Student: The target is an SKP1-like protein from Petrosaviidae.

Target sequence: MSPEASKKLEPPKMVVLRAYGGAEFEVDVVVASQSGTIKNMIDDGWSVESGVPLPNVEGPVLAKMVEYWKRHVEGGGEEELKEWDKGFVEREKQDLLVITMAAHYLDSQPLFELCCQAVADTIKDMAVEDVREYFGIENDFTPEEERKMRVAHSWAFQ

Starting minibinder: MSAFRKIKKSIRKVLRFLKLRKKITEGQAKKILKSLKEAIKEESSADAELIKVIYSIVVILIKELQK

Predicted starting complex, target first:
């Protein structure tokens, strides 16, 4: 084990990310470092052996984020990346808000900005009642209060 | 939930400008964003994170209205 101990001094190239629910993802540190939160945890001494726990992110969501990080570490032409990003948000439209929240939690700024733009595009044609449901905001108005709100604002939408 | 009433009202105002194709003034934009910042301060930590995300989305919509 002595030869293996000397190799322990080299920085690790891989890290294990542990999602909520126990799913594990072995990824390059460069890829994982697309998350400011994960990078800080690695820099703070979270080892490959202990893994990096991500209790706010479920496995399926983390898998999608890792796909995004890998593509953007790979890089390429600006137009090629923009087209890939467009496809990504279209494929992930059903989980878009969940991915947005995860990108916020993990300080994944380029992914967060991409997702926020896609959410903005999604909601700008919605009625306010549909936007409330989209964000999961509880309706705190009674049916009478909602009726009054619609009447009071009907002229604003003409 | 008082904070979510402010969010709903702020979103309604932004969507109104979009539907009417009206330009938004800097003062109007500041007022909407200030209301959302107040909502963030009024809310518990878990819901505050959602409001911060909504704030970022509203900023995008406001920028579209200013172009």
């Amino acid at each position: 084990m002595s030869p293996e101990a000397s190799k322990k001094l080299e920085p690790p190239k891989m890290v294990v990310l542990r999602a909520y629910g126990g799913a594990e993802f072995e990824v390059d540190v460069v890829v994982a470092s697309q998350s400011g939160t994960i990078k800080n945890m690695i820099d703070d001494g979270w080892s490959v052996e202990s893994g990096v726990p991500l209790p706010n992110v479920e496995g399926p969501v983390l898998a999608k984020m890792v796909e995004y990080w890998k593509r953007h570490v790979e890089g390429g032409g600006e137009e090629e990346l923009k087209e890939w990003d467009k496809g990504f948000v279209e494929r992930e439209k059903q989980d878009l808000l969940v991915i947005t929240m995860a990108a916020h939690y993990l300080d994944s700024q380029p992914l967060f900005e991409l997702c926020c733009q896609a959410v903005a595009d999604t909601i700008k044609d919605m009625a306010v009642e549909d936007v409330r449901e989209y964000f999961g905001i509880e309706n705190d108005f009674t049916p009478e209060e909602e009726r009054k709100m619609r009447v009071a604002h009907s002229w604003a939408f003409q | 939930m008082s904070a979510f009433r402010k969010i709903k009202k702020s979103i309604r105002k932004v969507l109104r400008f979009l539907k009417l194709r009206k330009k938004i003034t800097e003062g109007q934009a500041k007022k909407i964003l200030k209301s959302l910042k107040e909502a963030i301060k009024e809310e518990s930590s878990a819901d505050a994170e959602l409001i911060k995300v909504i704030y970022s989305i509203v900023v995008i919509l406001i920028k579209e209205l200013q172009k």

Tutor: All structures and outcomes here are computed predictions, with nothing measured in a lab.

Student: With the starting binder as the reference, what does Leu18Ala + Glu49Met do?

Tutor: Predicted affinity is far lower. In binder helix 1, alanine no longer reaches target Lys124. In helix 3, methionine lies against target Met101, His104 and Tyr105 but loses glutamate's hydrogen bond to His104. Either loss could matter.

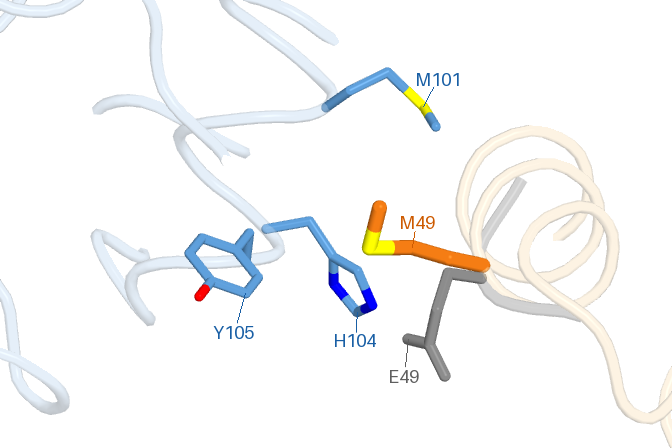
Glu49Met near target Met101, His104 and Tyr105, with the old side chain gray, the new one orange and target residues blue. In every panel, a dashed line is a polar contact in that particular model; the text follows the consensus of the predictions, so the two can differ.

Student: What about Arg12Lys + Lys52Glu + Ile54Leu?

Tutor: It ranks far lower. Binder position 12 leaves target His153 and sits near target Arg132, where like charges may repel. Glu52 gains a hydrogen bond to target His104 and Leu54 keeps target Phe135, but binder Leu15 loses target Lys124. No single replacement can be blamed.

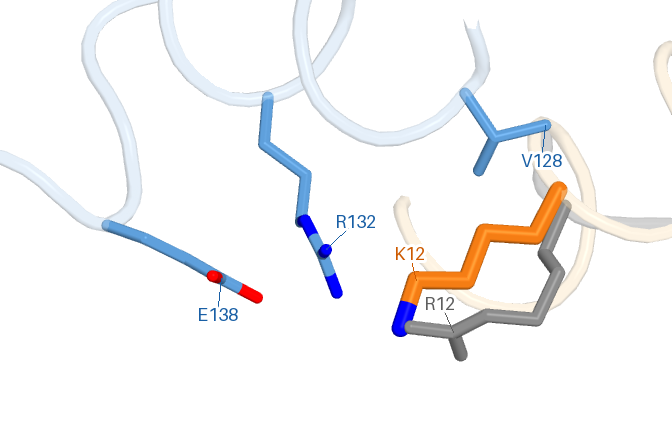
Arg12Lys near target Val128 and Arg132, with the old binder overlaid on the new pose.

Student: And Phe4Tyr + Arg12Tyr + Leu18Phe, all in helix 1?

Tutor: This variant scores about level with the reference, which stays. The rings at 4 and 18 keep contact with target Ile137 and Lys124, respectively. Tyr12 holds target Val128 and trades His153 for Met149 and a hydrogen bond to Glu146, perhaps an even exchange.

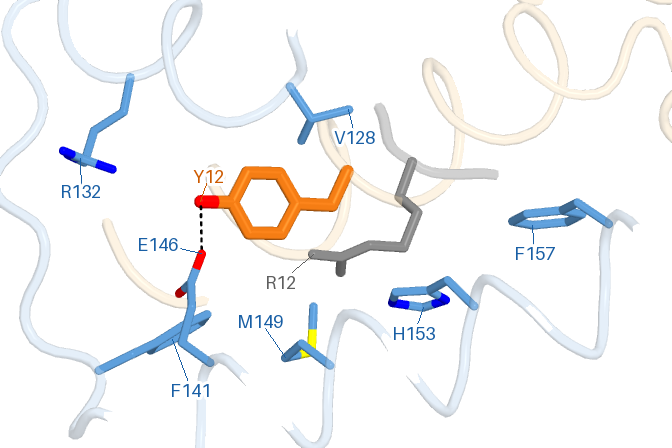
Arg12Tyr among target Val128, Glu146, Met149 and His153.

Student: How does Leu15Ile + Glu64Lys fare?

Tutor: It is computed to be strongly unfavorable. Binder Glu64 hydrogen-bonds to target Gln117 and forms a salt bridge with Lys124. Lysine pairs with target Asp121 instead, but faces Lys124's positive charge. Binder position 15 also shifts from Lys124 to target Val131, so disruption around that lysine is a plausible cause.

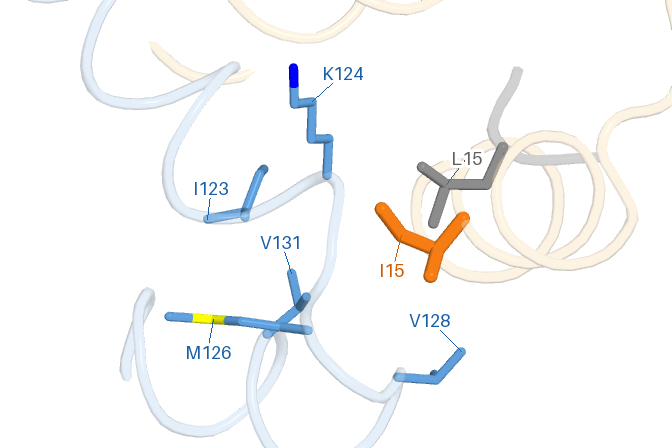
Leu15Ile beside target Lys124, Val128 and Val131.

Student: What happens with Arg5Tyr + Glu49Asp + Val53Pro?

Tutor: It scores far below the reference, and its placement is too uncertain to read contacts. Binder Val53 normally nestles against target Met101, His104 and Phe112. Proline may distort helix 3 there, while the other replacements could disturb polar contacts.

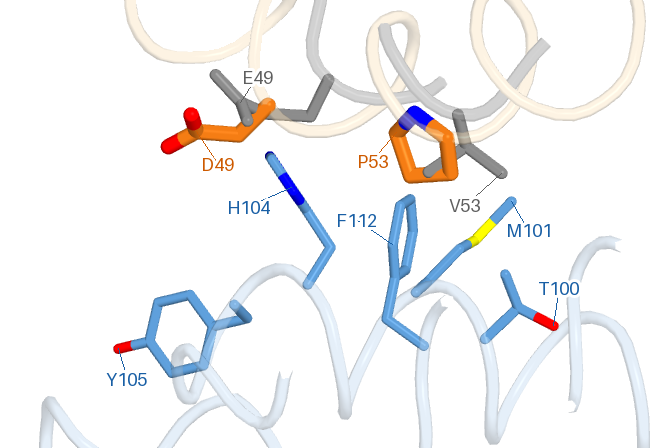
Val53Pro and Glu49Asp near target Met101, His104, Tyr105 and Phe112.

Student: And Arg5His + Leu15Glu + Ile57Leu?

Tutor: Predicted affinity is much lower, again without a reliable binding arrangement. In the reference, Leu15 touches target Lys124 and Val128, and Ile57 meets target Cys116, Val119, Ala120 and Phe135. Burying a charge at 15 or changing the branching at 57 might spoil that fit.

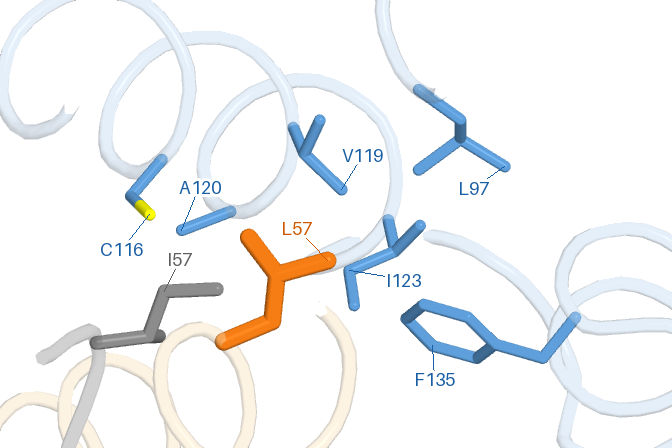
Ile57Leu among target Cys116, Val119, Ala120 and Phe135.

Student: What does Leu20Ile + Lys52Phe give?

Tutor: It ranks lower. Binder position 20, in helix 1, has no lasting target contact either way. Phe52 keeps target His104 and adds Phe112, so the contacts don't explain the drop.

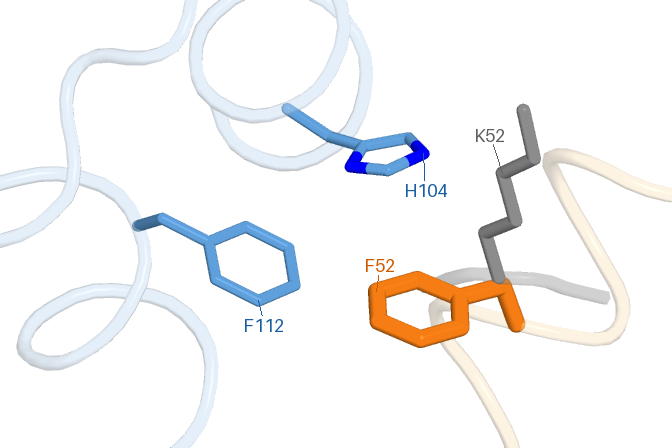
Lys52Phe beside target His104 and Phe112.

Student: How about Leu18Thr + Val53Met?

Tutor: That pair scores far below the reference. Thr18 still touches target Lys124. Met53 keeps target Met101 but leaves His104 and Phe112 for Leu97, Thr100 and Phe135, and binder Glu49 loses target Tyr105. Despite gains along helix 1, the longer side chain may seat helix 3 less well.

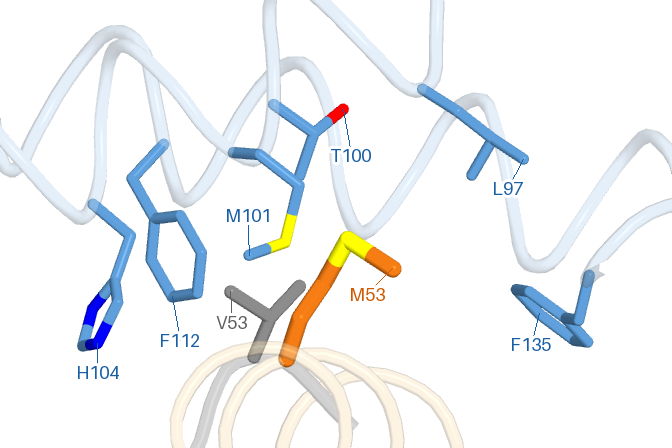
Val53Met among target Leu97, Met101, His104 and Phe112.

Student: And Ile57Val + Glu64Trp?

Tutor: It is computed to be unfavorable. The smaller Val57 exchanges target Phe135 for Ile123. Trp64 rests on target Ala120, Asp121 and Lys124 without glutamate's hydrogen bond or salt bridge, and binder Val53 loses target His104. New packing elsewhere on helix 3 apparently doesn't compensate.

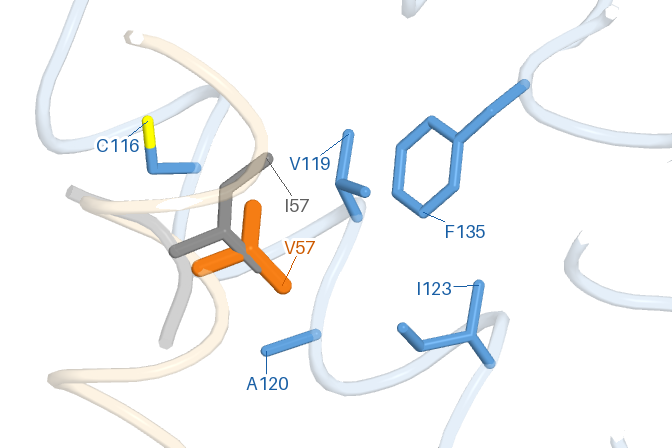
Ile57Val near target Val119, Ile123 and Phe135.

Student: What comes of Leu18Trp + Leu20Ser?

Tutor: Predicted affinity is lower. Trp18 retains target Lys124, position 20 stays out of contact, and binder Lys19 and Leu61 even gain interactions. The contacts offer no explanation, though serine may make helix 1 less stable.

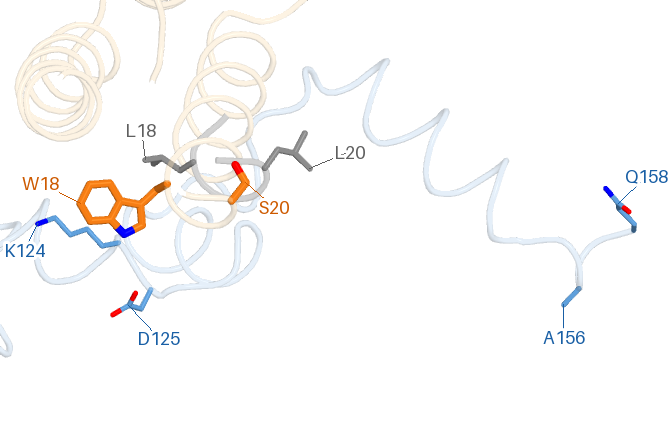
Leu18Trp and Leu20Ser with target Lys124, Asp125, Ala156 and Gln158.

Student: What about Ile57Gln + Leu61Phe?

Tutor: This ranks far lower, and the binder cannot be placed with confidence. Both original residues meet a nonpolar patch, with Leu61 on target Ala120 and Ile123. Polar glutamine, bulky phenylalanine or both may suit it poorly.

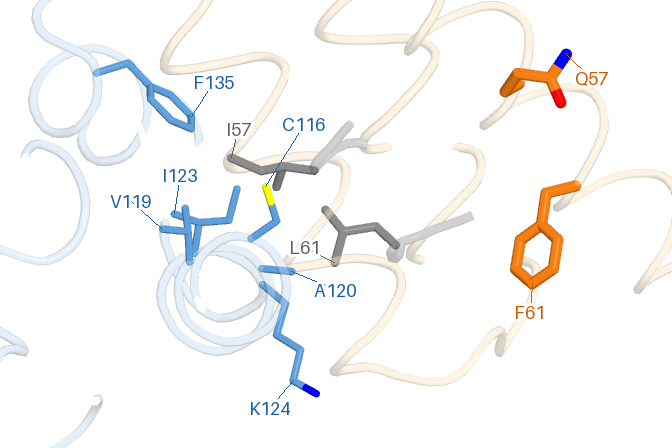
Ile57Gln and Leu61Phe overlaid on the reference pose, near target Ala120, Ile123 and Phe135.

Student: How does Lys8Arg + Glu49Lys compare?

Tutor: It is computed to be very unfavorable. Arg8, in helix 1, trades target Val128 and Phe141 for Arg132 and Ile137, keeping a positive charge beside another. Lys49 loses target His104 and Tyr105 and only grazes Asn56 and Met101. Either change could contribute.

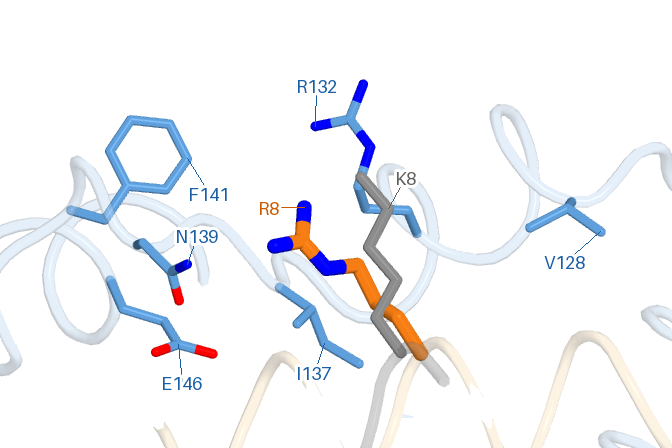
Lys8Arg near target Val128, Arg132, Ile137 and Phe141.

Student: And Arg5Lys + Leu50Glu?

Tutor: Predicted affinity is far lower. Binder Arg5 forms salt bridges with target Asp140 and Glu145, whereas Lys5 here has no stable partner. Glu50, in helix 3, still touches target Met101, but a carboxylate against that nonpolar side chain is probably costly.

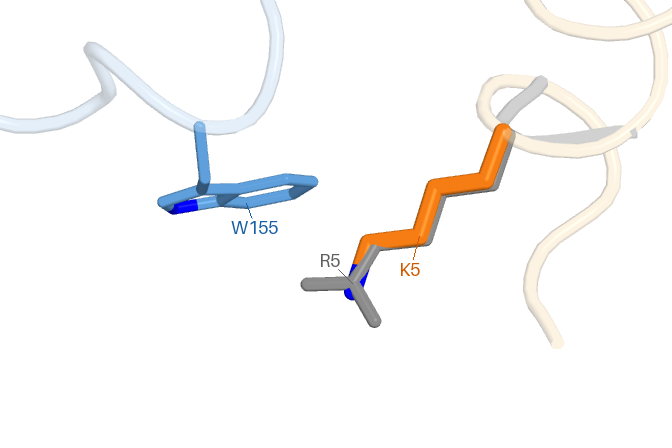
Arg5Lys with target Trp155, the old binder overlaid on the new pose.

Student: What does Arg5Leu + Arg16Ala do?

Tutor: It ranks about the same, so the starting binder remains the reference. Leu5 gives up the salt bridges but lies against target Asp140 and Phe141, with a backbone hydrogen bond to Asp140. Ala16 loses target Ala156. Neither arginine appears essential.

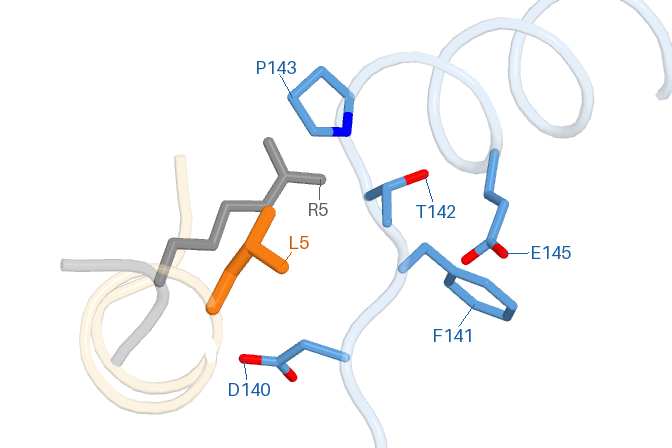
Arg5Leu beside target Asp140, Phe141 and Glu145.

Student: How about Lys8Glu + Gln28Leu?

Tutor: Predicted affinity is higher, and this variant becomes the reference. Binder position 8 keeps target Val128, and its like-charge encounter with target Arg132 becomes a salt bridge. Leu28, in helix 2, has no consistent target contact here. The charge reversal is the likelier cause, although no variant isolates it.

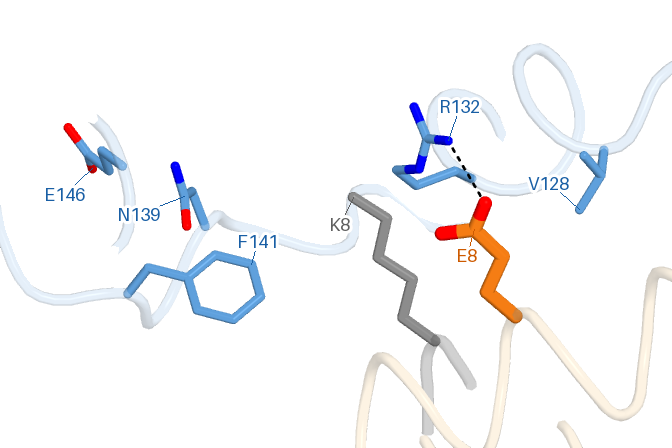
Lys8Glu near target Val128, Arg132 and Phe141.

Student: And Arg5Lys + Lys9Leu + Ala48Lys on that reference?

Tutor: It scores above the reference, and all three replacements are kept. In that reference, Arg5 touches only target Phe141; Lys5 adds salt bridges to target Asp140 and Glu145 and a hydrogen bond to the Asp140 backbone. Leu9 and Lys13 newly meet target His153, and Arg12 gains target Ala156 and Phe157. Position 48 stays out of contact. Helix 1 seems better seated, but the credit can't be divided. Since Lys5 is tolerated here, Leu50Glu looks the likelier culprit in the earlier pairing.

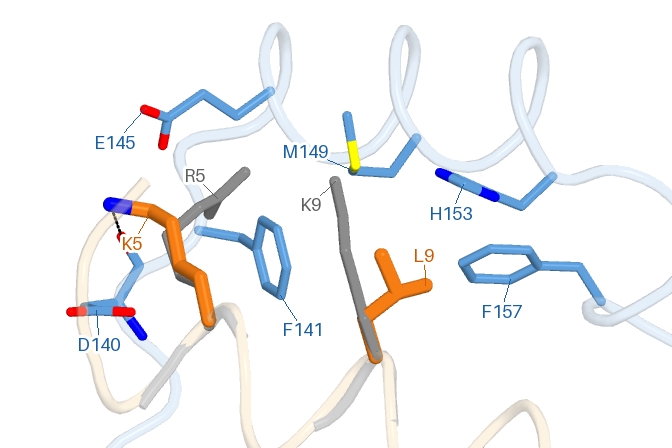
Arg5Lys and Lys9Leu near target Asp140, Glu145 and His153, with the old binder overlaid on the new pose.

Student: Which design ranks highest overall?

Tutor: This last one, carrying Arg5Lys + Lys8Glu + Lys9Leu + Gln28Leu + Ala48Lys. It ranks higher than the start, and its interface is confidently predicted.

Final sequence: MSAFKKIELSIRKVLRFLKLRKKITEGLAKKILKSLKEAIKEESSADKELIKVIYSIVVILIKELQK

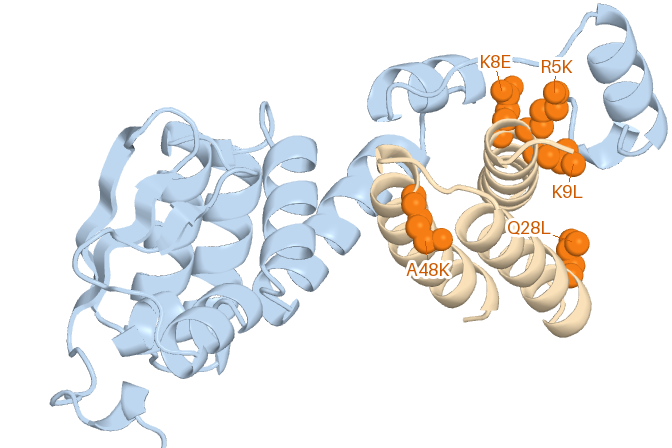
The final complex, with the target pale blue, the binder pale orange and side chains that differ from the start as orange spheres.

Student: So what does this target want from a binder?

Tutor: The predictions favor a nonpolar core across two helices. On binder helix 3, Leu50 and Val53 cover target Met101, while Ile54, Ile57, Ile60 and Leu61 line the surface around target Cys116, Ala120 and Phe135. Helix 1 adds Phe4, Ile11, Leu15 and Leu18.

Around that core they favor matched polar partners: Glu8 for target Arg132, Glu49 for target His104, and Glu64 for target Gln117 and Lys124. Lys5 suits target Asp140 and Glu145, though leucine also seems tolerated there. In the final model, Leu9 meets target His153, and Arg16, Phe17 and Leu28 gather around target Trp155.

They disfavor charged or polar replacements at binder positions 15, 50 and 57, proline or methionine at 53, and giving up the glutamates at 49 and 64. Because every variant combines replacements, these preferences remain inferences.